Nanobody variants against an anti-sigma factor antagonist

Target, an anti-sigma factor antagonist: MTPESDDRAPEPPAANPYARTRVDGGFTVVAAAGELDLATAGFLAEHLDAATATARPDVLVDLRGVEFFDCSGLRVLCRADSRAREQGGRLRVVTDDPRLHRLLRATGLWARFTPLPAIPRAQ

Starting nanobody (numbered sequentially, not by an antibody scheme): EVQLVESGGGLVQPGRSLTLSCAASGFSVSSRIMGWYRQAPGKQRELVAAIQLDITLYADSVKGRFTISRDNAKNSIYLQMNSLRPEDTALYYCAAMRGLLRPVEYWGQGTQVTVSS

A model of the two together, with the target as the first chain:
């Protein structure tokens, strides 16, 4: 038996206090939690790098567990969105927080992330 | 006492440039997310640009035309506004924040920018 090149998506990284990844049918859910700042954004970035490393990724970043967010956290999301698009896929966010909605509208990122109030059911 | 003092606003023709300055006292600009907001008549105040350490963020409407910068030695931030348009007309505020989801901690008094023929 000759193994083909391994082109499966990598296993998700181990969960950490700031990020947990699961695959849900046709999309990958990355749940972010806690305070996302310069010291901690890398833990979320690790999960998003893995989630966007496949062809045509369909990533949902669940931000409902996020308690704090600064420019470091936003840059991680913007870089992950760019990577998903480069691979022919997409990245959306899940949040119903009016403060985050206001931030996304004010920065013009609303259309990029397509905020959803809850994780959609796969059909 | 904390103060944020903006300057550099004025009346300019479309296509021209302006530089806004904001001098901070009572805290170090390097310890905060610093930003520029604007408010046009009848509209809500909106974030235009923010800087934290070496990270800069811009509203899509100004990306490529405006540049935020910070000078730690002068404890100041700046907004270089190029290719100004009538829709950039607004009162521009300097702001200091501890987080993007928290209320603005300190506001300046604002400086008016008017872009008109």
């Amino acid at each position: 038996m000759t193994p083909e090149s391994d082109d499966r998506a990598p296993e998700p990284p181990a969960a950490n206090p700031y990020a947990r990844t699961r695959v849900d049918g046709g999309f990958t859910v990355v749940a972010a939690a806690g305070e996302l700042d310069l010291a901690t954004a890398g833990f979320l970035a690790e999960h998003l790098d893995a989630a966007t490393a496949t062809a045509r990724p369909d990533v949902l970043v669940d931000l409902r567990g996020v308690e704090f967010f600064d420019c470091s956290g936003l840059r991680v999301l913007c870089r992950a969105d760019s990577r998903a698009r480069e691979q022919g896929g997409r990245l959306r966010v899940v949040t119903d927080d009016p403060r985050l909605h206001r931030l996304l509208r004010a920065t013009g990122l609303w259309a990029r992330f397509t905020p959803l109030p809850a994780i959609p059911r796969a059909q | 006492e904390v103060q944020l003092v903006e300057s550099g606003g004025g009346l300019v023709q479309p296509g021209r440039s302006l530089t806004l300055s904001c001098a901070a006292s009572g805290f170090s600009v390097s310890s905060r997310i610093m930003g520029w907001y604007r408010q046009a008549p009848g509209k809500q105040r909106e974030l235009v640009a923010a800087i934290q350490l070496d990270i800069t963020l811009y509203a899509d409407s100004v990306k490529g035309r405006f540049t935020i910068s910070r000078d730690n030695a002068k404890n100041s931030i700046y907004l270089q506004m190029n290719s100004l348009r009538p829709e950039d007309t607004a009162l521009y505020y300097c702001a200091a924040m501890r987080g993007l989801l928290r209320p603005v901690e300190y506001w300046g008094q604002g400086t008016q920018v008017t872009v008109s023929s």

All structures and outcomes here are computational predictions, untested by experiment.

1. Leu57Ile was predicted to be an improvement. Both side chains at this CDR2 position rested against the target's helical residues Cys71 and Leu74. The partners were unchanged, so any benefit from branching nearer the backbone is only an inference. This mutant became the incumbent, the design on which the next was built.

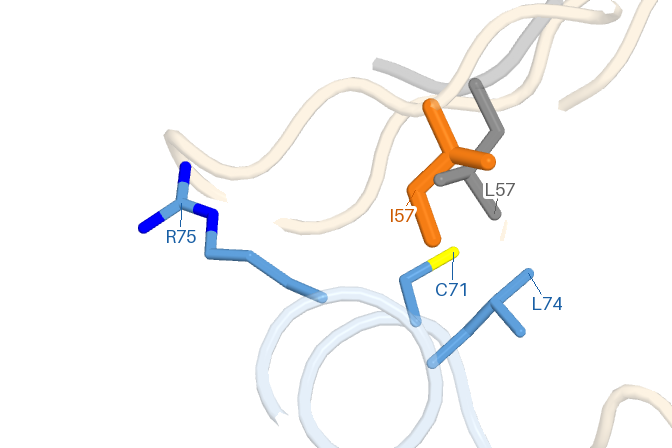
Leu57Ile beside target Cys71, Leu74 and Arg75, with the old side chain gray, the new one orange and target residues blue. In every panel, a dashed line is a polar contact in that particular model; a bond that most other predictions lack is treated as absent in the text.

2. With Val29Ile and Arg102Thr, modelled interaction with the target was favoured. Position 29 in CDR1 made no lasting contact either way. In CDR3, Arg102 had leaned on target Phe68, whereas threonine only grazed target Phe68 and Arg99; binder Ile33 also gained contact with target Cys71. Removing a positive charge near target Arg99 may have helped, but neither swap was isolated. Both were kept.

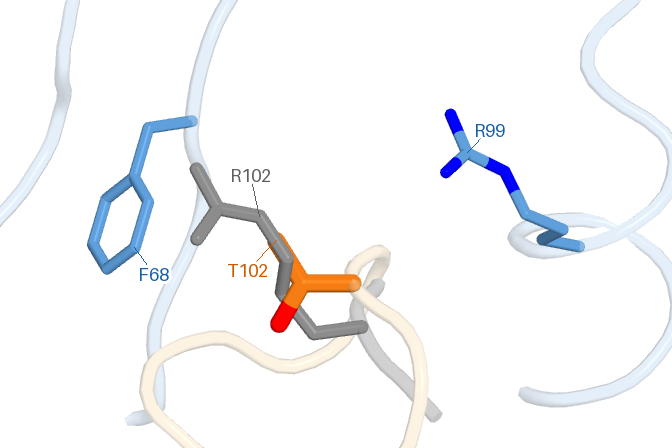
Arg102Thr beside target Phe68 and Arg99.

3. The Gln52Val, Leu100Phe mutant was predicted to bind far less strongly, and could not be placed reliably on the target. In the incumbent, CDR2's Gln52 hydrogen-bonded to target Asp70 and the Cys71 backbone, while CDR3's Leu100 nestled among target Phe69, Asp70, Cys71, Leu74 and Leu103. Either swap could have been responsible, and neither was kept.

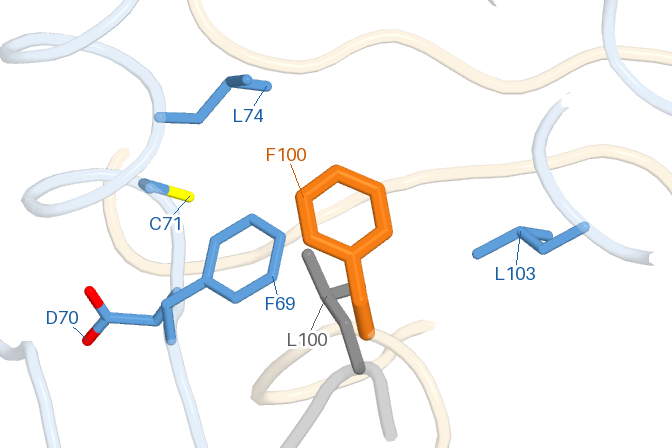
Leu100Phe among target Phe69, Asp70, Cys71, Leu74 and Leu103.

4. Gln52Val alone was computed to be a large setback, again without a dependable binding mode. Valine's side chain cannot replace glutamine's hydrogen bonds to target Asp70 and Cys71, which probably explains the loss. The incumbent stood.

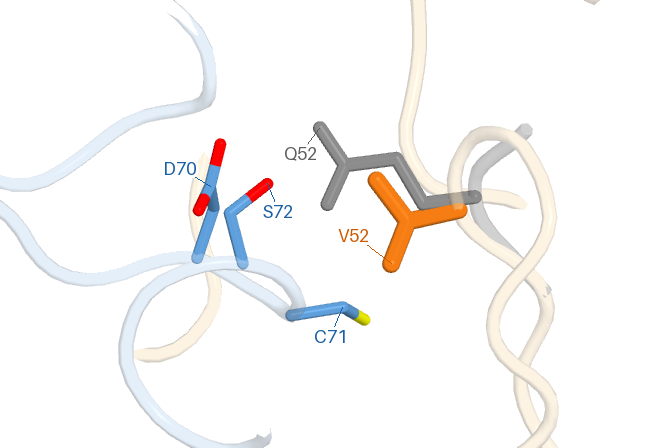
Gln52Val laid onto the earlier design's pose, near target Asp70, Cys71 and Ser72.

5. Under Leu101Ile, predicted interaction was essentially unaffected. Either isomer at this CDR3 position touched target Phe69, Arg99 and Leu100, and the binder's backbone still hydrogen-bonded to that arginine. Leucine stayed.

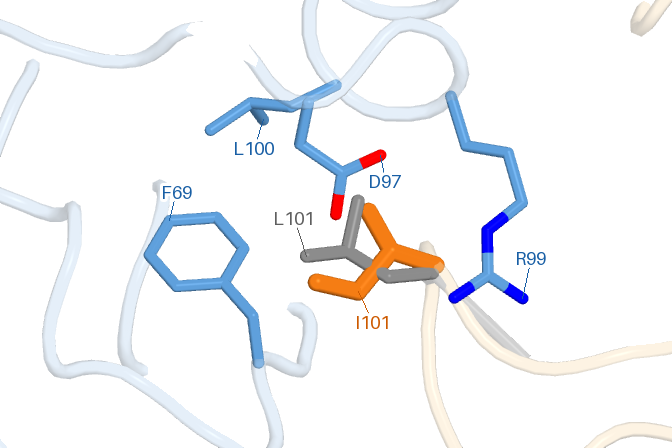
Leu101Ile beside target Phe69, Asp97, Arg99 and Leu100.

6. The mutant combining Ile57Val, Ala59Thr, Arg98Gly and Gly99Arg was expected to bind much less strongly, and gave no trustworthy complex. It shortened the side chain facing target Cys71 and Leu74, enlarged the one near target Ala106 and Thr107, and shifted CDR3's flexible glycine near target Phe68. No single swap could be blamed, and all were dropped.

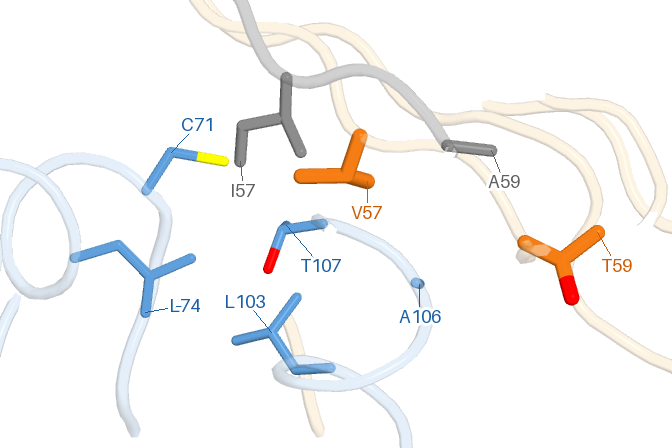
Ile57Val and Ala59Thr near target Cys71, Leu74, Ala106 and Thr107.

7. Ala59Val was a predicted improvement. Alanine at this CDR2 position had only brushed the target's helical Ala106 and Thr107, whereas valine sat against Ala106. Its extra methyl groups plausibly filled a small gap. Val59 joined the incumbent.

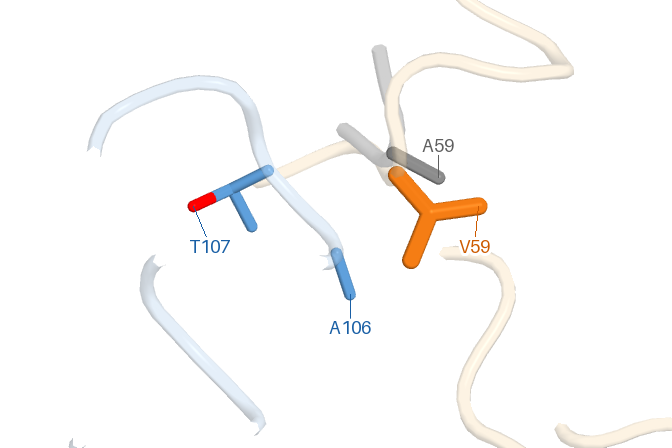
Ala59Val beside target Ala106 and Thr107.

8. With Ile33Ala, Leu53Ile, Ile57Pro and Arg98Leu, modelled interaction was strongly disfavoured, and the nanobody's placement became uncertain. Binder Ile33 had covered target Asp70 and Cys71, Leu53 had met target Leu38, and Arg98 had skimmed target Phe68 and Asp70. Lost packing could have contributed, as could proline's backbone restriction opposite target Leu74. None was retained.

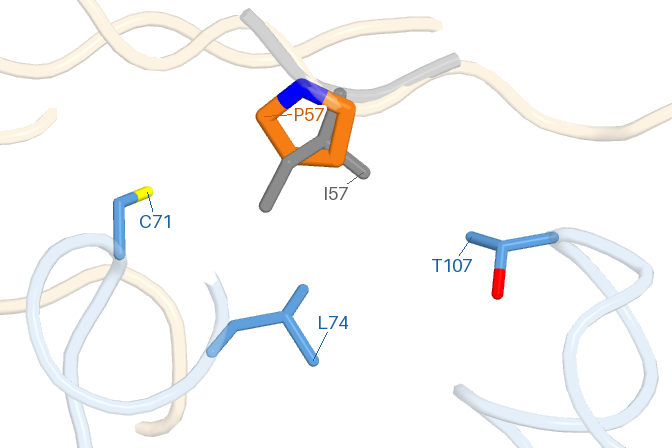
Ile57Pro laid onto the earlier design's pose, near target Cys71, Leu74 and Thr107.

9. The Gly99Glu mutant was predicted to bind less strongly. CDR3's glycine had scarcely touched target Phe68 and Phe69; glutamate lay against the first and hydrogen-bonded to the backbone of the second. However, binder Thr102 lost the packing it had by then made with target Phe68. The new contacts may have cost the loop its fit, and glycine stayed.

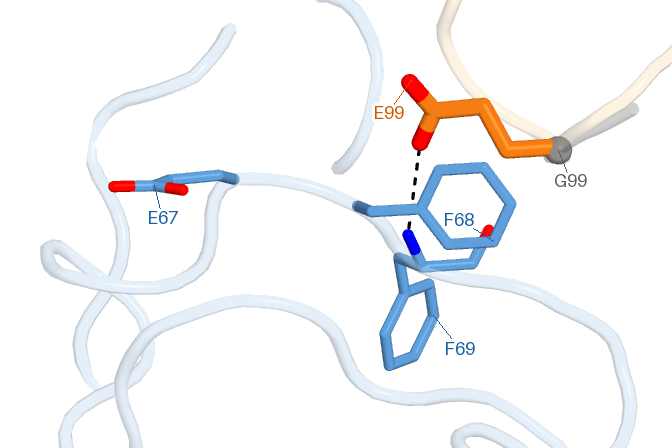
Gly99Glu beside target Glu67, Phe68 and Phe69.

10. Gln52Ala with Leu100Ile was computed to be a severe setback, leaving no credible arrangement of the chains. Alanine removed the amide that bonded to target Asp70 and Cys71, while isoleucine reshaped the side chain against target Phe69, Leu74 and Leu103. Their separate costs were unknown, and both were discarded.

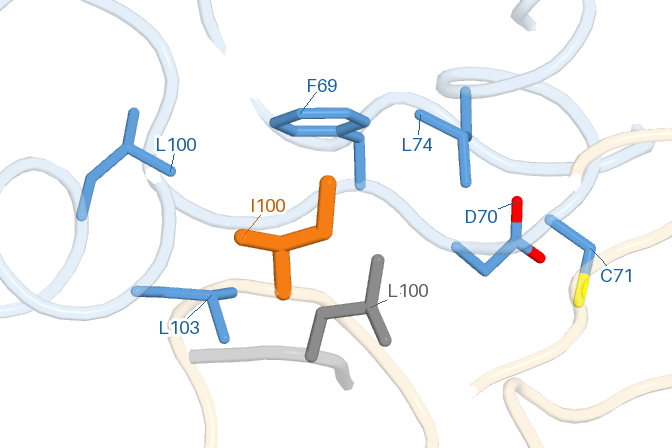
Binder swap Leu100Ile among target Phe69, Cys71, Leu74, Leu100 and Leu103.

11. Under Gly99Val, predicted interaction was heavily disfavoured, with no reliable binding geometry. Since glutamate had also fared worse, the loop beside target Phe68 and Phe69 may need glycine's small size or backbone freedom, both of which β-branched valine lacks. The incumbent remained.

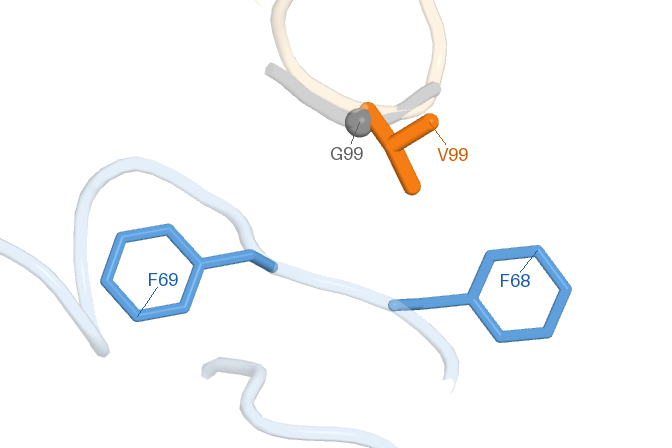
Gly99Val beside target Phe68 and Phe69.

12. The Leu100Phe mutant was expected to bind less strongly. The ring preserved the backbone hydrogen bond with target Phe69 but lost contact with target Leu74, and binder Leu101 replaced Thr102 against target Phe68. The pocket apparently suited leucine's shape better than a flat ring, and leucine was kept.

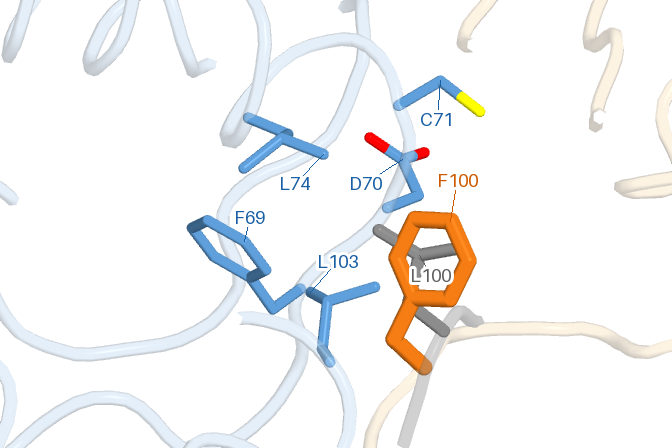
Leu100Phe among target Phe69, Asp70, Cys71, Leu74 and Leu103.

13. Val59Gln with Pro103Ala was a predicted setback. Glutamine hydrogen-bonded to the backbone of target Ala106 and touched Thr107, while binder position 103 had no steady contact either way. However, binder Asp54 lost its salt bridge to target Arg75, and framework residues Asp60 and Lys63 lost hydrogen bonds to the target backbone. The longer side chain may have displaced its neighbours, though removing proline could also have mattered. Neither swap was kept.

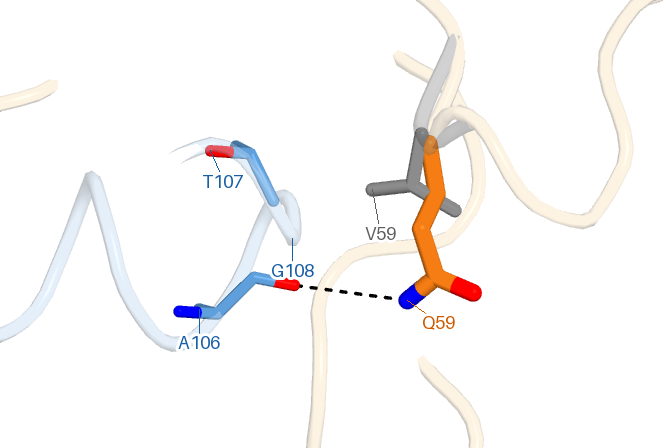
Val59Gln near target Ala106, Thr107 and Gly108, with the old binder laid onto the new pose.

14. With Ile57Leu and Leu101Gly, modelled interaction was disfavoured. Leu57 still touched target Leu74 but traded Cys71 for Thr107. Gly101 gave up leucine's packing against target Arg99 and Leu100, and binder Ile33 and Thr102 also lost contacts. Stripping hydrophobic surface from CDR3 was a plausible cause, though not an isolated one. The incumbent held.

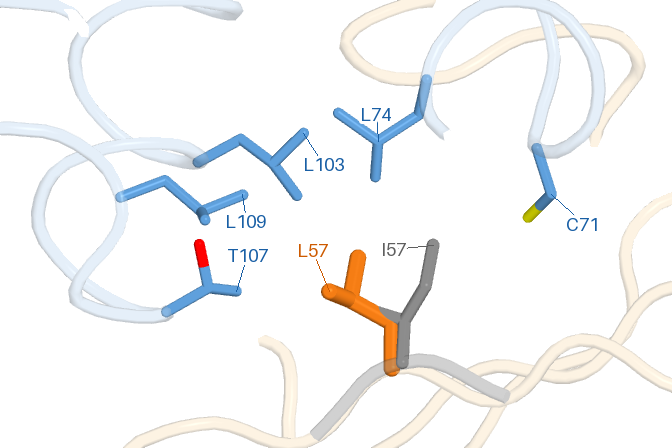
Ile57Leu near target Cys71, Leu74, Leu103 and Thr107.

15. The Ile57Leu, Val59Ala mutant was predicted to bind about as strongly as the incumbent, which it did not replace. Leu57 retained target Leu74 but not Cys71, and Ala59 only skimmed target Ala106 and Thr107. Each opposite swap had helped earlier, and the contacts did not explain why undoing both cost so little.

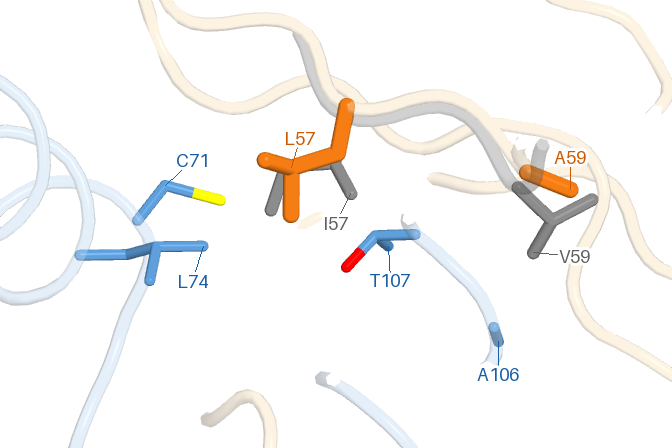
Ile57Leu and Val59Ala near target Cys71, Leu74, Ala106 and Thr107.

16. Gln52Trp was computed to be a major setback and yielded no convincing complex. The bulky indole presumably could not reproduce glutamine's hydrogen-bond geometry at target Asp70 and Cys71. Glutamine stayed.

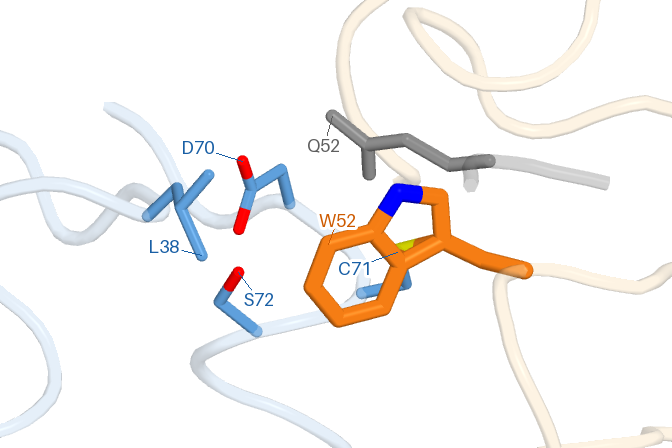
Gln52Trp near target Leu38, Asp70, Cys71 and Ser72.

17. Under Gln52Val, now alongside Val59, predicted interaction was again strongly disfavoured, and no secure placement emerged. Better packing at target Ala106 evidently could not offset losing the hydrogen bonds to target Asp70 and Cys71. The swap was dropped.

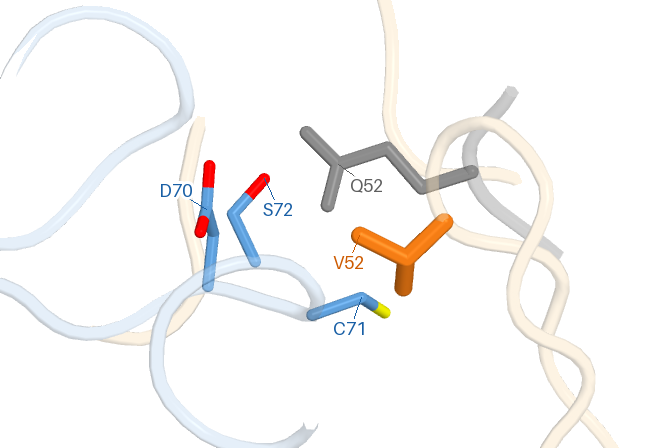
Gln52Val laid onto the earlier design's pose, beside target Asp70, Cys71 and Ser72.

18. The mutant carrying Ser30Arg, Ile57Leu, Val59Ala and Leu101Tyr was predicted to bind more strongly. Tyrosine kept leucine's packing with target Arg99 and Leu100 and extended to Phe68, Phe69 and Asp97, although the backbone hydrogen bond to Arg99 disappeared. Position 30 in CDR1 made no lasting contact. Because the swaps at 57 and 59 had together been neutral, the broad ring was the likeliest source of the gain, though Arg30 could not be excluded. This mutant became the incumbent.

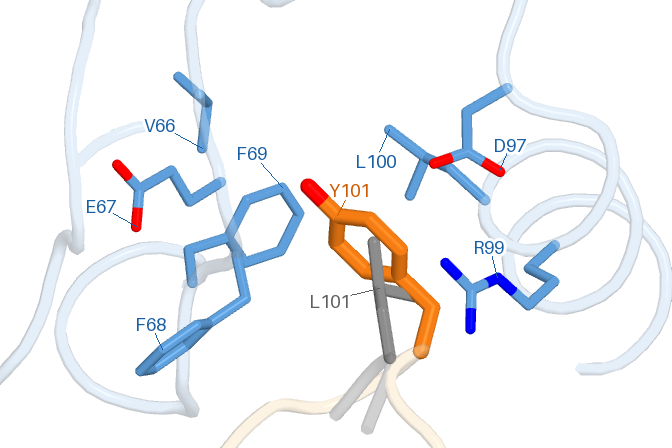
Leu101Tyr among target Phe68, Phe69, Asp97, Arg99 and Leu100.

19. Leu100Tyr was predicted to be a large setback. The backbone hydrogen bond with target Phe69 survived, but packing against Phe69 and Leu74 did not. The nanobody shifted, pulling its Leu53, Ile55 and Leu57 off target Leu38, Arg75 and Leu74, respectively. As with phenylalanine, the ring probably fitted poorly, and its hydroxyl may have worsened the mismatch. Leucine stayed.

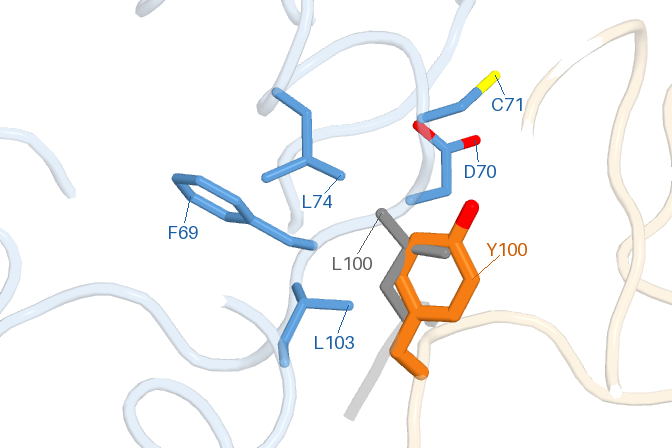
Leu100Tyr among target Phe69, Asp70, Cys71, Leu74 and Leu103.

The best design was mutant 18, which had a confidently modelled interface and was predicted to bind far better than the start. It differed by Val29Ile, Ser30Arg, Leu101Tyr and Arg102Thr, with positions 57 and 59 back at their starting residues.

Final nanobody: EVQLVESGGGLVQPGRSLTLSCAASGFSIRSRIMGWYRQAPGKQRELVAAIQLDITLYADSVKGRFTISRDNAKNSIYLQMNSLRPEDTALYYCAAMRGLYTPVEYWGQGTQVTVSS

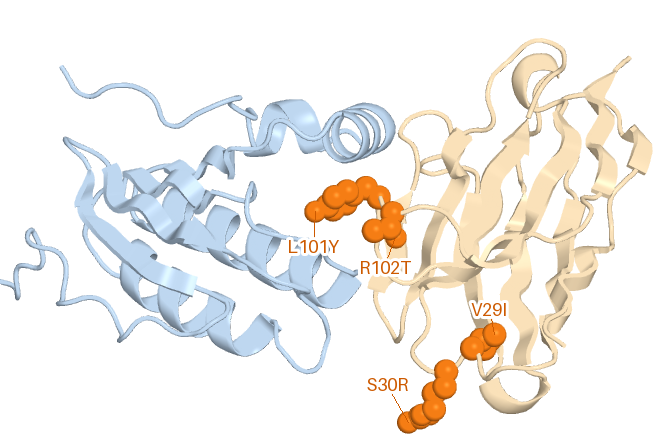
The whole final complex, with the target pale blue, the binder pale orange and side chains that differ from the start as orange spheres.

Against this target, the predictions favour a binder anchored by Gln52 and Leu100. Position 52 calls for an amide that hydrogen-bonds to target Asp70 and the Cys71 backbone. Position 100 calls for an aliphatic side chain that fits among target Phe69, Leu74 and Leu103 while its backbone pairs with Phe69. Around it in CDR3, the favoured combination is glycine at 99, a large side chain such as tyrosine at 101, and threonine at 102, although the last two were never tried alone.

The modelled interface also draws on aliphatic side chains at binder positions 33, 53, 55 and 57, with leucine or isoleucine acceptable at 57 and alanine or valine at nearby 59. Binder Asp54 and Arg98 add salt bridges to target Arg75 and Glu35, and framework Asp60 and Lys63 hydrogen-bond to the target backbone at Ala106 and Thr107. The predictions argue against hydrophobic replacements for binder Gln52, aromatic rings at 100, added bulk at 99, and new contacts gained at the expense of neighbouring ones.